Client: What chemical problem does this site on a bacterial DNA (cytosine-5) methyltransferase pose?

Consultant: A binder has to cover a hydrophobic patch, formed by a strand and a helix, while satisfying the polar and largely acidic residues around it.

Client: Here is the target sequence: MKDKARDLRRNQTDAEELVWYHLRGRRLAGFKFRRQYPIGPFIVDFVCHEGRLIVELDGGQHSSQVEEDSTRTKYLESRGYRVVRFWNHQVLGELDLVLAVIHEILTSELPSP

And here is the starting design, a 92-residue helical minibinder: MSLPEQIEELVRQIRELSERFLEVARASGKKEVLGFAERWRALVRELVRRVEEAVRKGESLEAIVDILRHMLAPMRILFEAFKAVAERRARQ

Computed backbone of the complex, before any changes:
């Protein structure tokens, strides 16, 4: 039990650091990202204010967070942000694709729901 | 629409979009693109299972509708970006 929880925390931290390394310093096509940034009562993993985009990473095994995620996303969307989520193992295993998708969202005029 | 009808419609749309992820990924011919889409299908299957359980347990239908709507809108945004990336990579 302790080993599994420790592994999950390590993977979450590794994924966050890996994404941040590629977003920091305007490295993704010049867009400014901030990490662990407060918006209202929530602290988001990554936000690009210019692109009105919030990127969240999820460990995939937090079964108790569905209702909290709904409240969080409704709030962030009401403030004008688009919210997208990636699984930690997608970041660790398909990082190039994750970054390409983020870039496409930022450079495309995708319809809002 | 009644709340049960809203739930059924939202589940149908989420499932349909999940299958479109796979359709796009298979057409790309790229293993990493398919792996990305497969993980989304697994998430959708788990979400639907949890929704069915929540309904059976008598949880609030309004809360379930809110959860499903919260998932669908971001998923549509992600799909369009994913499709564009996948099609570009298929040409490499």
């Amino acid at each position: 039990m302790k080993d599994k929880a420790r592994d999950l925390r390590r993977n979450q931290t590794d994924a966050e650091e890996l994404v941040w390394y590629h977003l920091r310093g305007r490295r993704l096509a010049g867009f400014k990202f901030r990490r662990q940034y407060p918006i209202g009562p929530f602290i988001v993993d990554f936000v690009c204010h210019e692109g009105r985009l919030i990127v969240e990473l999820d460990g995939g095994q937090h079964s108790s967070q569905v209702e909290e995620d709904s409240t969080r996303t409704k709030y962030l969307e009401s403030r004008g942000y688009r919210v997208v989520r990636f699984w930690n193992h997608q970041v660790l295993g398909e990082l190039d694709l994750v970054l390409a998708v983020i870039h496409e969202i930022l450079t495309s005029e995708l319809p809002s729901p | 629409m009644s709340l049960p009808e809203q739930i059924e419609e939202l589940v149908r749309q989420i499932r349909e979009l999940s299958e479109r992820f796979l359709e796009v990924a298979r057409a790309s011919g790229k293993k990493e693109v398919l792996g990305f889409a497969e993980r989304w299908r697994a998430l959708v299957r788990e979400l639907v299972r949890r929704v069915e359980e929540a309904v059976r347990k008598g949880e609030s239908l309004e809360a379930i509708v809110d959860i499903l709507r919260h998932m669908l809108a971001p998923m549509r945004i992600l799909f369009e970006a994913f499709k564009a990336v996948a099609e570009r990579r298929a040409r490499q």

How should I read the comparisons?

Consultant: Each step is a variant ranked against the baseline, meaning the best design so far. All structures and outcomes are computed, and none has been confirmed by experiment.

Client: The first step is L43G/H70L. Binder L43, in helix 2, rests on target W87, while H70, in helix 3, only grazes target S70 and T73. What happens?

Consultant: Predicted affinity increases, and this becomes the baseline. G43 nearly lets go of W87, but L70 settles against target T73 and K74. Leucine may suit the nonpolar parts of those side chains, though either mutation could be responsible.

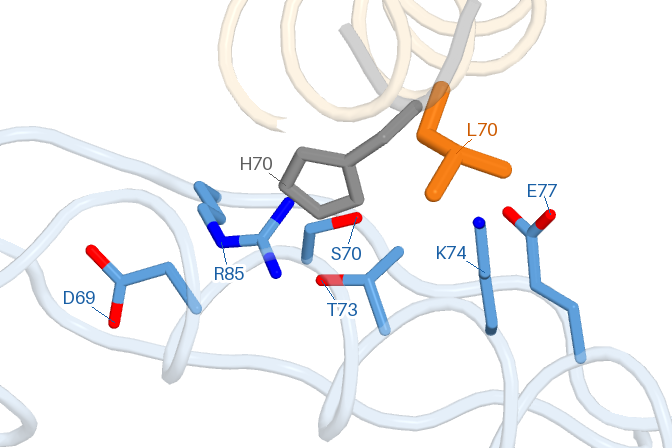
H70L near target S70, T73 and K74, with the old side chain gray, the new one orange and target residues blue. Dashes in these pictures mark polar contacts in a single prediction; the text follows the consensus of the predictions, so the two can differ.

Client: What about L78I? This helix 3 leucine lies against target V84 and F86.

Consultant: It comes out far ahead in the prediction and is carried forward. I78 keeps both partners, while binder F36, A63 and P74 gain contacts with target V101, V66 and V84, respectively. Branching closer to the backbone may seat this version of the binder better against the strand.

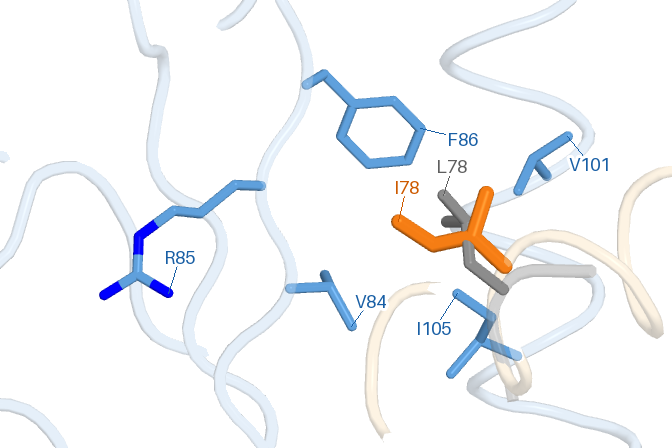
L78I beside target V84 and F86.

Client: And P74G, removing the helix 3 proline that touches target V84?

Consultant: Predicted affinity is about level, so the baseline stays. G74 hardly reaches the strand, but binder I77 picks up target R82 and V84, which may compensate.

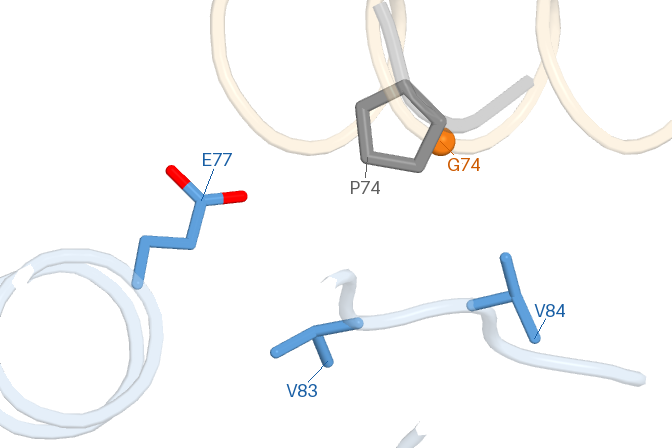
P74G with target E77, V83 and V84.

Client: Next is F36H/A81H. In helix 2, F36 contacts target F86, Q90, E94, L97, V98 and V101, and its backbone hydrogen-bonds to Q90. In helix 3, A81 meets target E104 and I105.

Consultant: This variant is far less likely to bind, by the model. It cannot be placed reliably, so its contacts are unknown. Histidine may be too polar at 36, too large at 81, or both.

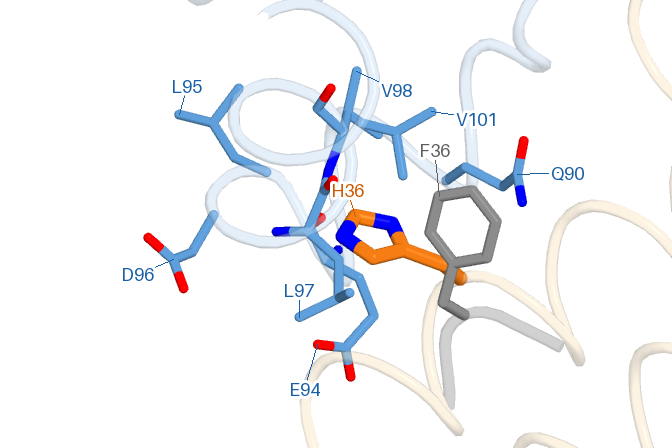
F36H, overlaid on the earlier design's pose, among target Q90, E94, L97, V98 and V101.

Client: How does A42Y/G43Y/D66Q fare? A42 skims target H89, G43 skims W87 and H89, and D66 in helix 3 forms a salt bridge with target K74.

Consultant: The predicted effect is negative. Y43 leans on W87, Y42 finds no lasting partner, and Q66 only brushes target S70 and K74. Losing the charge pair or adding bulk to helix 2 could explain it.

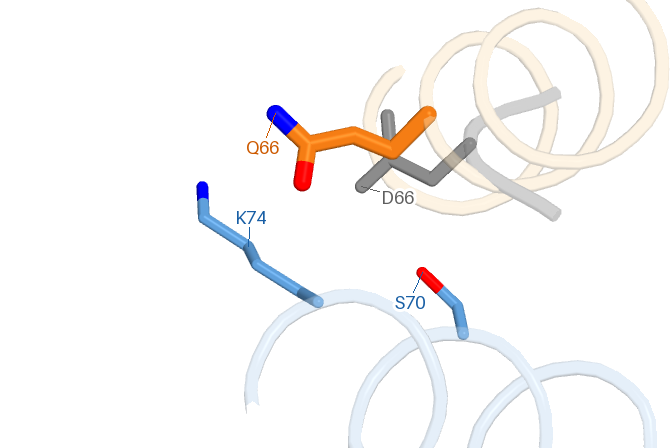
D66Q opposite target S70 and K74.

Client: What does A81W do alone, where alanine sits against target E104 and I105?

Consultant: Predicted affinity decreases sharply. W81 keeps those neighbors and adds target S108, yet binder F36, R39 and R50 lose contacts with target V101, G93 and D58, respectively. The large ring probably disturbs a close fit between helices.

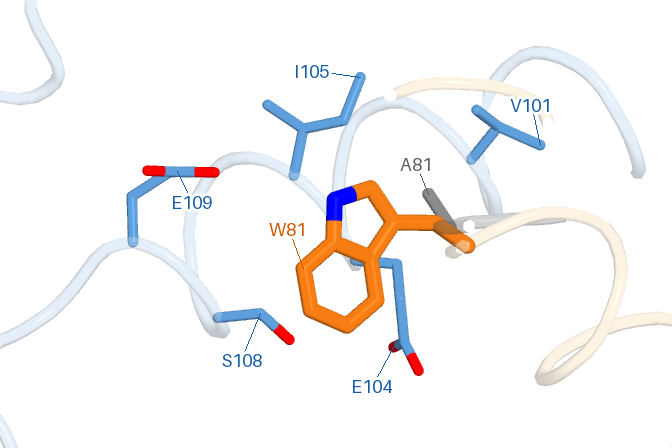
A81W near target E104, I105 and S108.

Client: Consider F36V/R39M/A63I. F36 fills the hydrophobic patch. Nearby, R39 lies along target H89, Q90, G93 and E94, hydrogen-bonding to the H89 backbone. A63 in helix 3 touches target V66 and E67.

Consultant: It comes out far behind in the prediction. V36 reaches only target E94 and L97, M39 loses the hydrogen bond and E94, and I63 keeps alanine's partners. The thinner contacts at 36 and 39 are plausible causes, but neither is isolated.

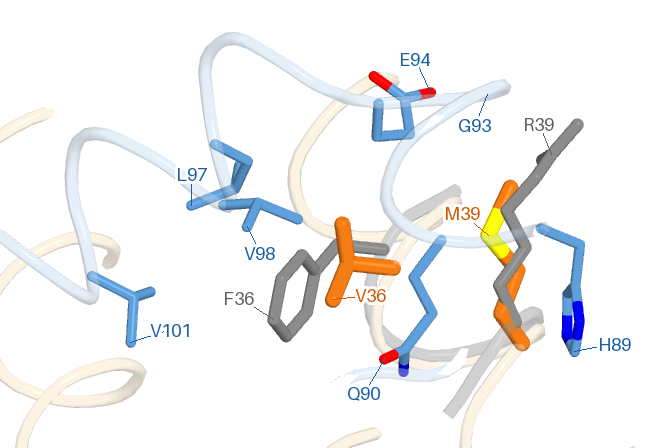
F36V/R39M with target H89, Q90, E94 and L97.

Client: And S60F/I78L/R88E? Loop residue S60 touches target E67, I78 covers target V84 and F86, and R88 in helix 3 pairs with target E104.

Consultant: The predicted effect is strongly negative. F60 and L78 retain their partners, but E88 loses the salt bridge and may repel E104. The combination also undoes the earlier isoleucine mutation, so the cost may be shared.

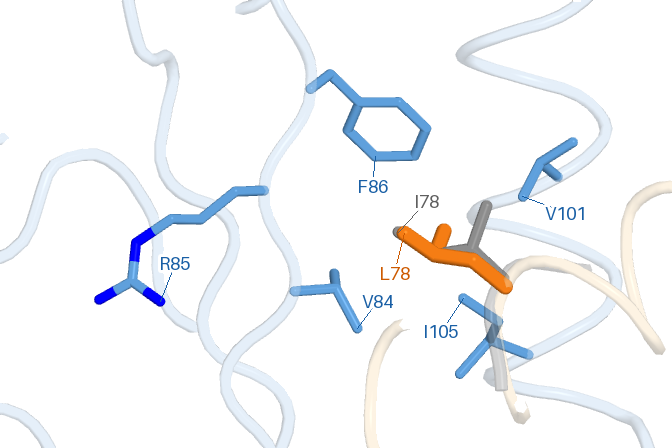
I78L beside target V84 and F86.

Client: What about W40E/I67F/P74G? W40 in helix 2 rests on target W87, I67 in helix 3 on target V66, D69 and S70, and P74 on target V84.

Consultant: By the model, this design is more likely to bind, and it becomes the baseline. E40 hydrogen-bonds to target Q90. F67 lies against V66 and D69, with a backbone hydrogen bond to S70, while G74 has little contact. Binder R50 also switches its salt bridge from target D58 to D69. Since P74G was neutral alone, the other mutations probably contribute, perhaps through this rearranged polar network.

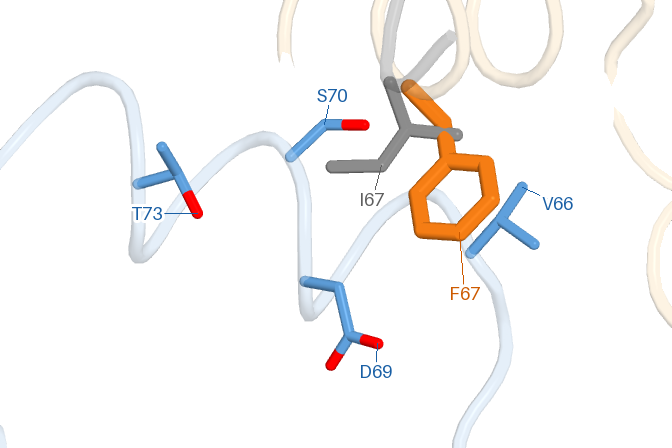
I67F among target V66, D69, S70 and T73.

Client: Then Q6R/V11I/L70F. Q6 and V11, in helix 1, have no stable target partners, and L70 touches target S70, T73 and K74.

Consultant: The prediction is essentially unchanged, as is the baseline. R6 and I11 remain out of contact, and F70 extends to target E77. This surface seems to accept either hydrophobic side chain.

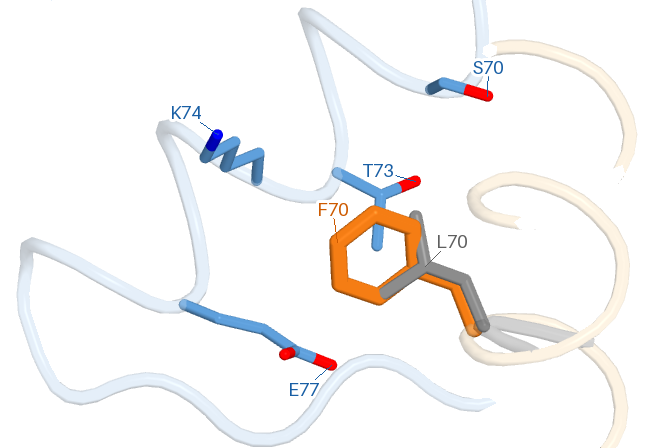
L70F with target S70, T73, K74 and E77.

Client: How about E40M/E59K/F82W? E40 hydrogen-bonds to target Q90. Loop residue E59 touches target Q65 and hydrogen-bonds to the V66 backbone. F82 in helix 3 meets target L97.

Consultant: Predicted affinity decreases. M40 and K59 lose those hydrogen bonds, with K59 moving against target E67, while W82 adds target V101. Binder R39 also loses its bond to target H89. The polar losses may together outweigh the extra hydrophobic contact.

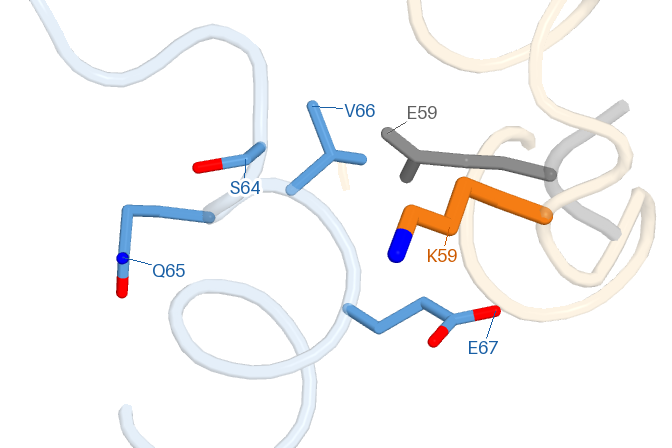
E59K near target Q65, V66 and E67.

Client: Next is R50E/M71N/A73E. R50 in helix 2 touches target H62 and V66, hydrogen-bonds to H62 and the S64 backbone, and pairs with D69. In helix 3, M71 meets target R85 and A73 has no regular partner.

Consultant: It roughly ties in the prediction and is not kept. E50 holds only H62, now bonding to its backbone, N71 makes glancing contact, and E73 stays free. The contacts do not explain why losing so much costs so little.

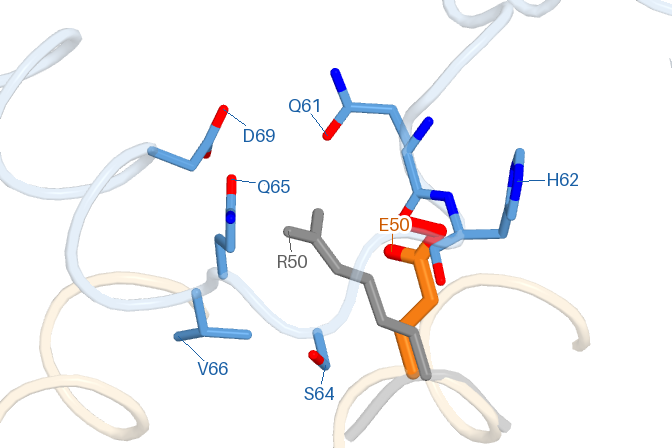
R50E with target H62, S64, V66 and D69.

Client: And E40Q/D66S/I78L? E40 bonds to target Q90, D66 pairs with target K74, and I78 covers target V84 and F86.

Consultant: The predicted effect is neutral, so the baseline holds. Q40 and S66 hydrogen-bond to the same partners, which may make them adequate substitutes. L78 keeps F86 but loses V84. Isoleucine's earlier advantage may therefore depend on its surroundings, or be offset here by the other mutations.

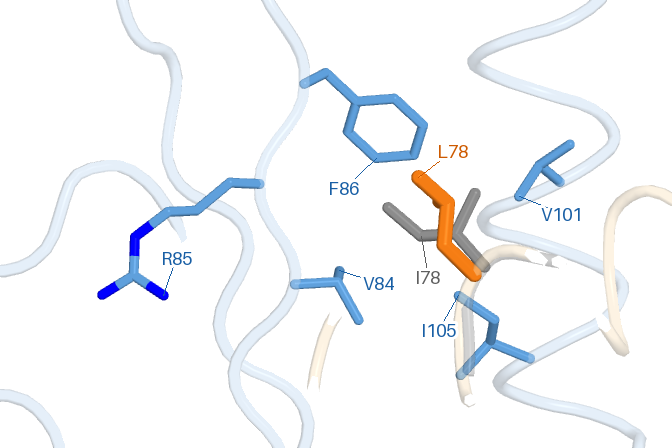
I78L near target V84, F86 and V101.

Client: What about A63G/M71N? A63 touches target E67 and makes a backbone hydrogen bond to S70, while M71 lies against target R85.

Consultant: It is about as likely to bind, by the model, and is not carried forward. Both new residues make only faint contact. Binder E40 gains a salt bridge with target R85, possibly making up the difference.

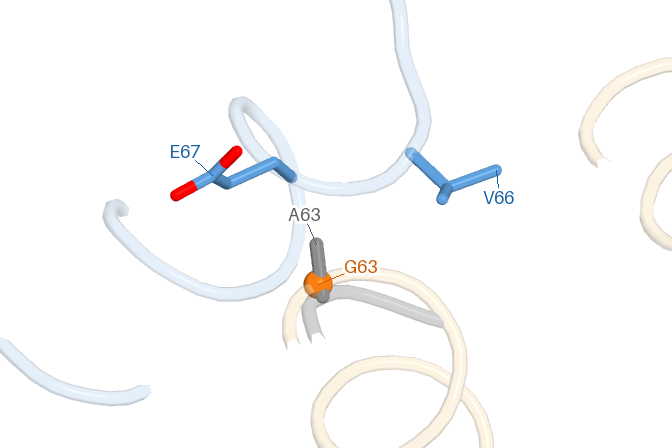
A63G beside target V66 and E67.

Client: And E32V, where the helix 2 glutamate leans on target L97?

Consultant: Predicted affinity holds steady, and E32 stays. V32 touches target E94 instead, suggesting a tolerant edge position. Binder F36 loses target V101 here too, so that loss alone is a poor explanation for earlier setbacks.

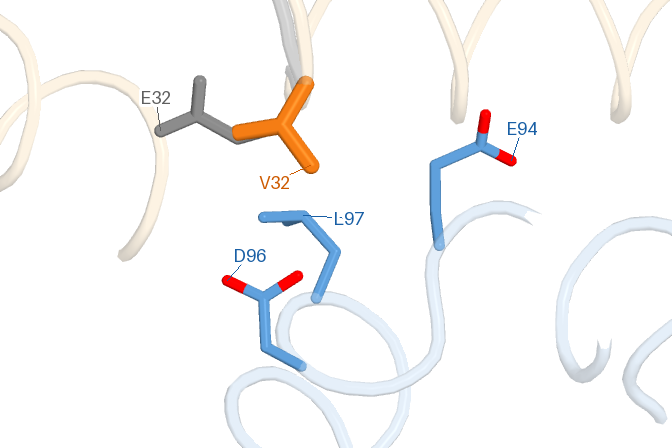
E32V with target E94, D96 and L97.

Client: How does E32K/E40V/R88H compare? The old residues contact target L97, hydrogen-bond to Q90 and pair with E104, respectively.

Consultant: It comes out even in the prediction, leaving the baseline in place. K32 and V40 scarcely reach the target, and H88 has no lasting partner. Neither the hydrogen bond at 40 nor the salt bridge at 88 appears essential. If R88E hurt earlier, repulsion is a likelier reason than the missing bridge.

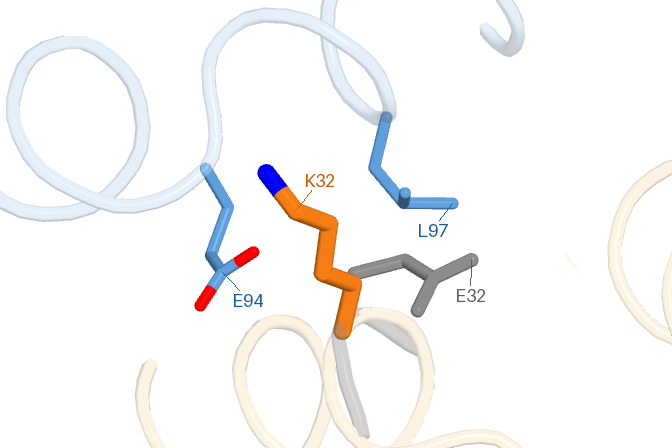
E32K near target E94 and L97.

Client: What about F36K/G43L/F67S? F36 occupies the hydrophobic patch, G43 skims target W87 and H89, and F67 contacts target V66, D69 and S70.

Consultant: Predicted affinity decreases steeply, and no dependable binding arrangement emerges. A charge in the patch, added bulk at 43 and the loss of a ring at 67 could each contribute.

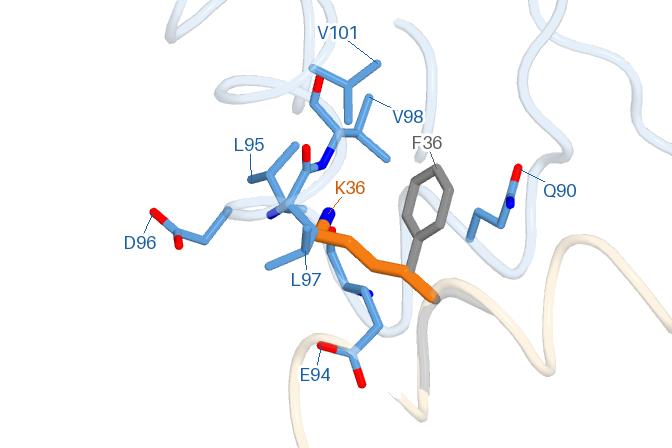
F36K, overlaid on the earlier design's pose, among target Q90, E94, L97, V98 and V101.

Client: Which design ranks best overall?

Consultant: The one carrying W40E/L43G/I67F/H70L/P74G/L78I. It comes out far ahead of the start in the prediction, with a confidently modelled interface.

Its sequence is: MSLPEQIEELVRQIRELSERFLEVARASGKKEVLGFAERERAGVRELVRRVEEAVRKGESLEAIVDFLRLMLAGMRIIFEAFKAVAERRARQ

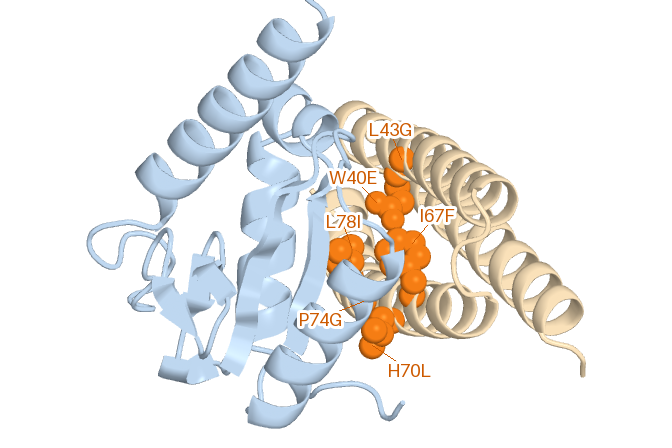
The whole final complex, with the target pale blue, the binder pale orange and side chains that differ from the start as orange spheres.

Client: So what does this target want from a binder?

Consultant: The predictions favor a closely fitted hydrophobic center. Binder F36 spans the patch around target F86, L97 and V98, I78 covers target V84 and F86, and a small A81 sits against target E104 and I105. Single mutations support the choices at 78 and 81, although leucine at 78 is tolerated in one combination. Every variant replacing F36 falls far behind, but each carries other mutations too.

Around that center, the favored design puts hydrophobic side chains at 67 and 70 along the target helix from V66 to K74, and glycine at 43. Binder R39 and E59 hydrogen-bond to the target backbone, and an acid or hydrogen-bonding group at 66 meets target K74. These preferences come from combined mutations and are less certain. Binder positions 32, 40, 50, 71 and 74 appear more forgiving.

The predictions argue against bulk at 81 and against small, polar or charged replacements at 36. More tentatively, they discourage large residues at 43 and an acid at 88 facing target E104.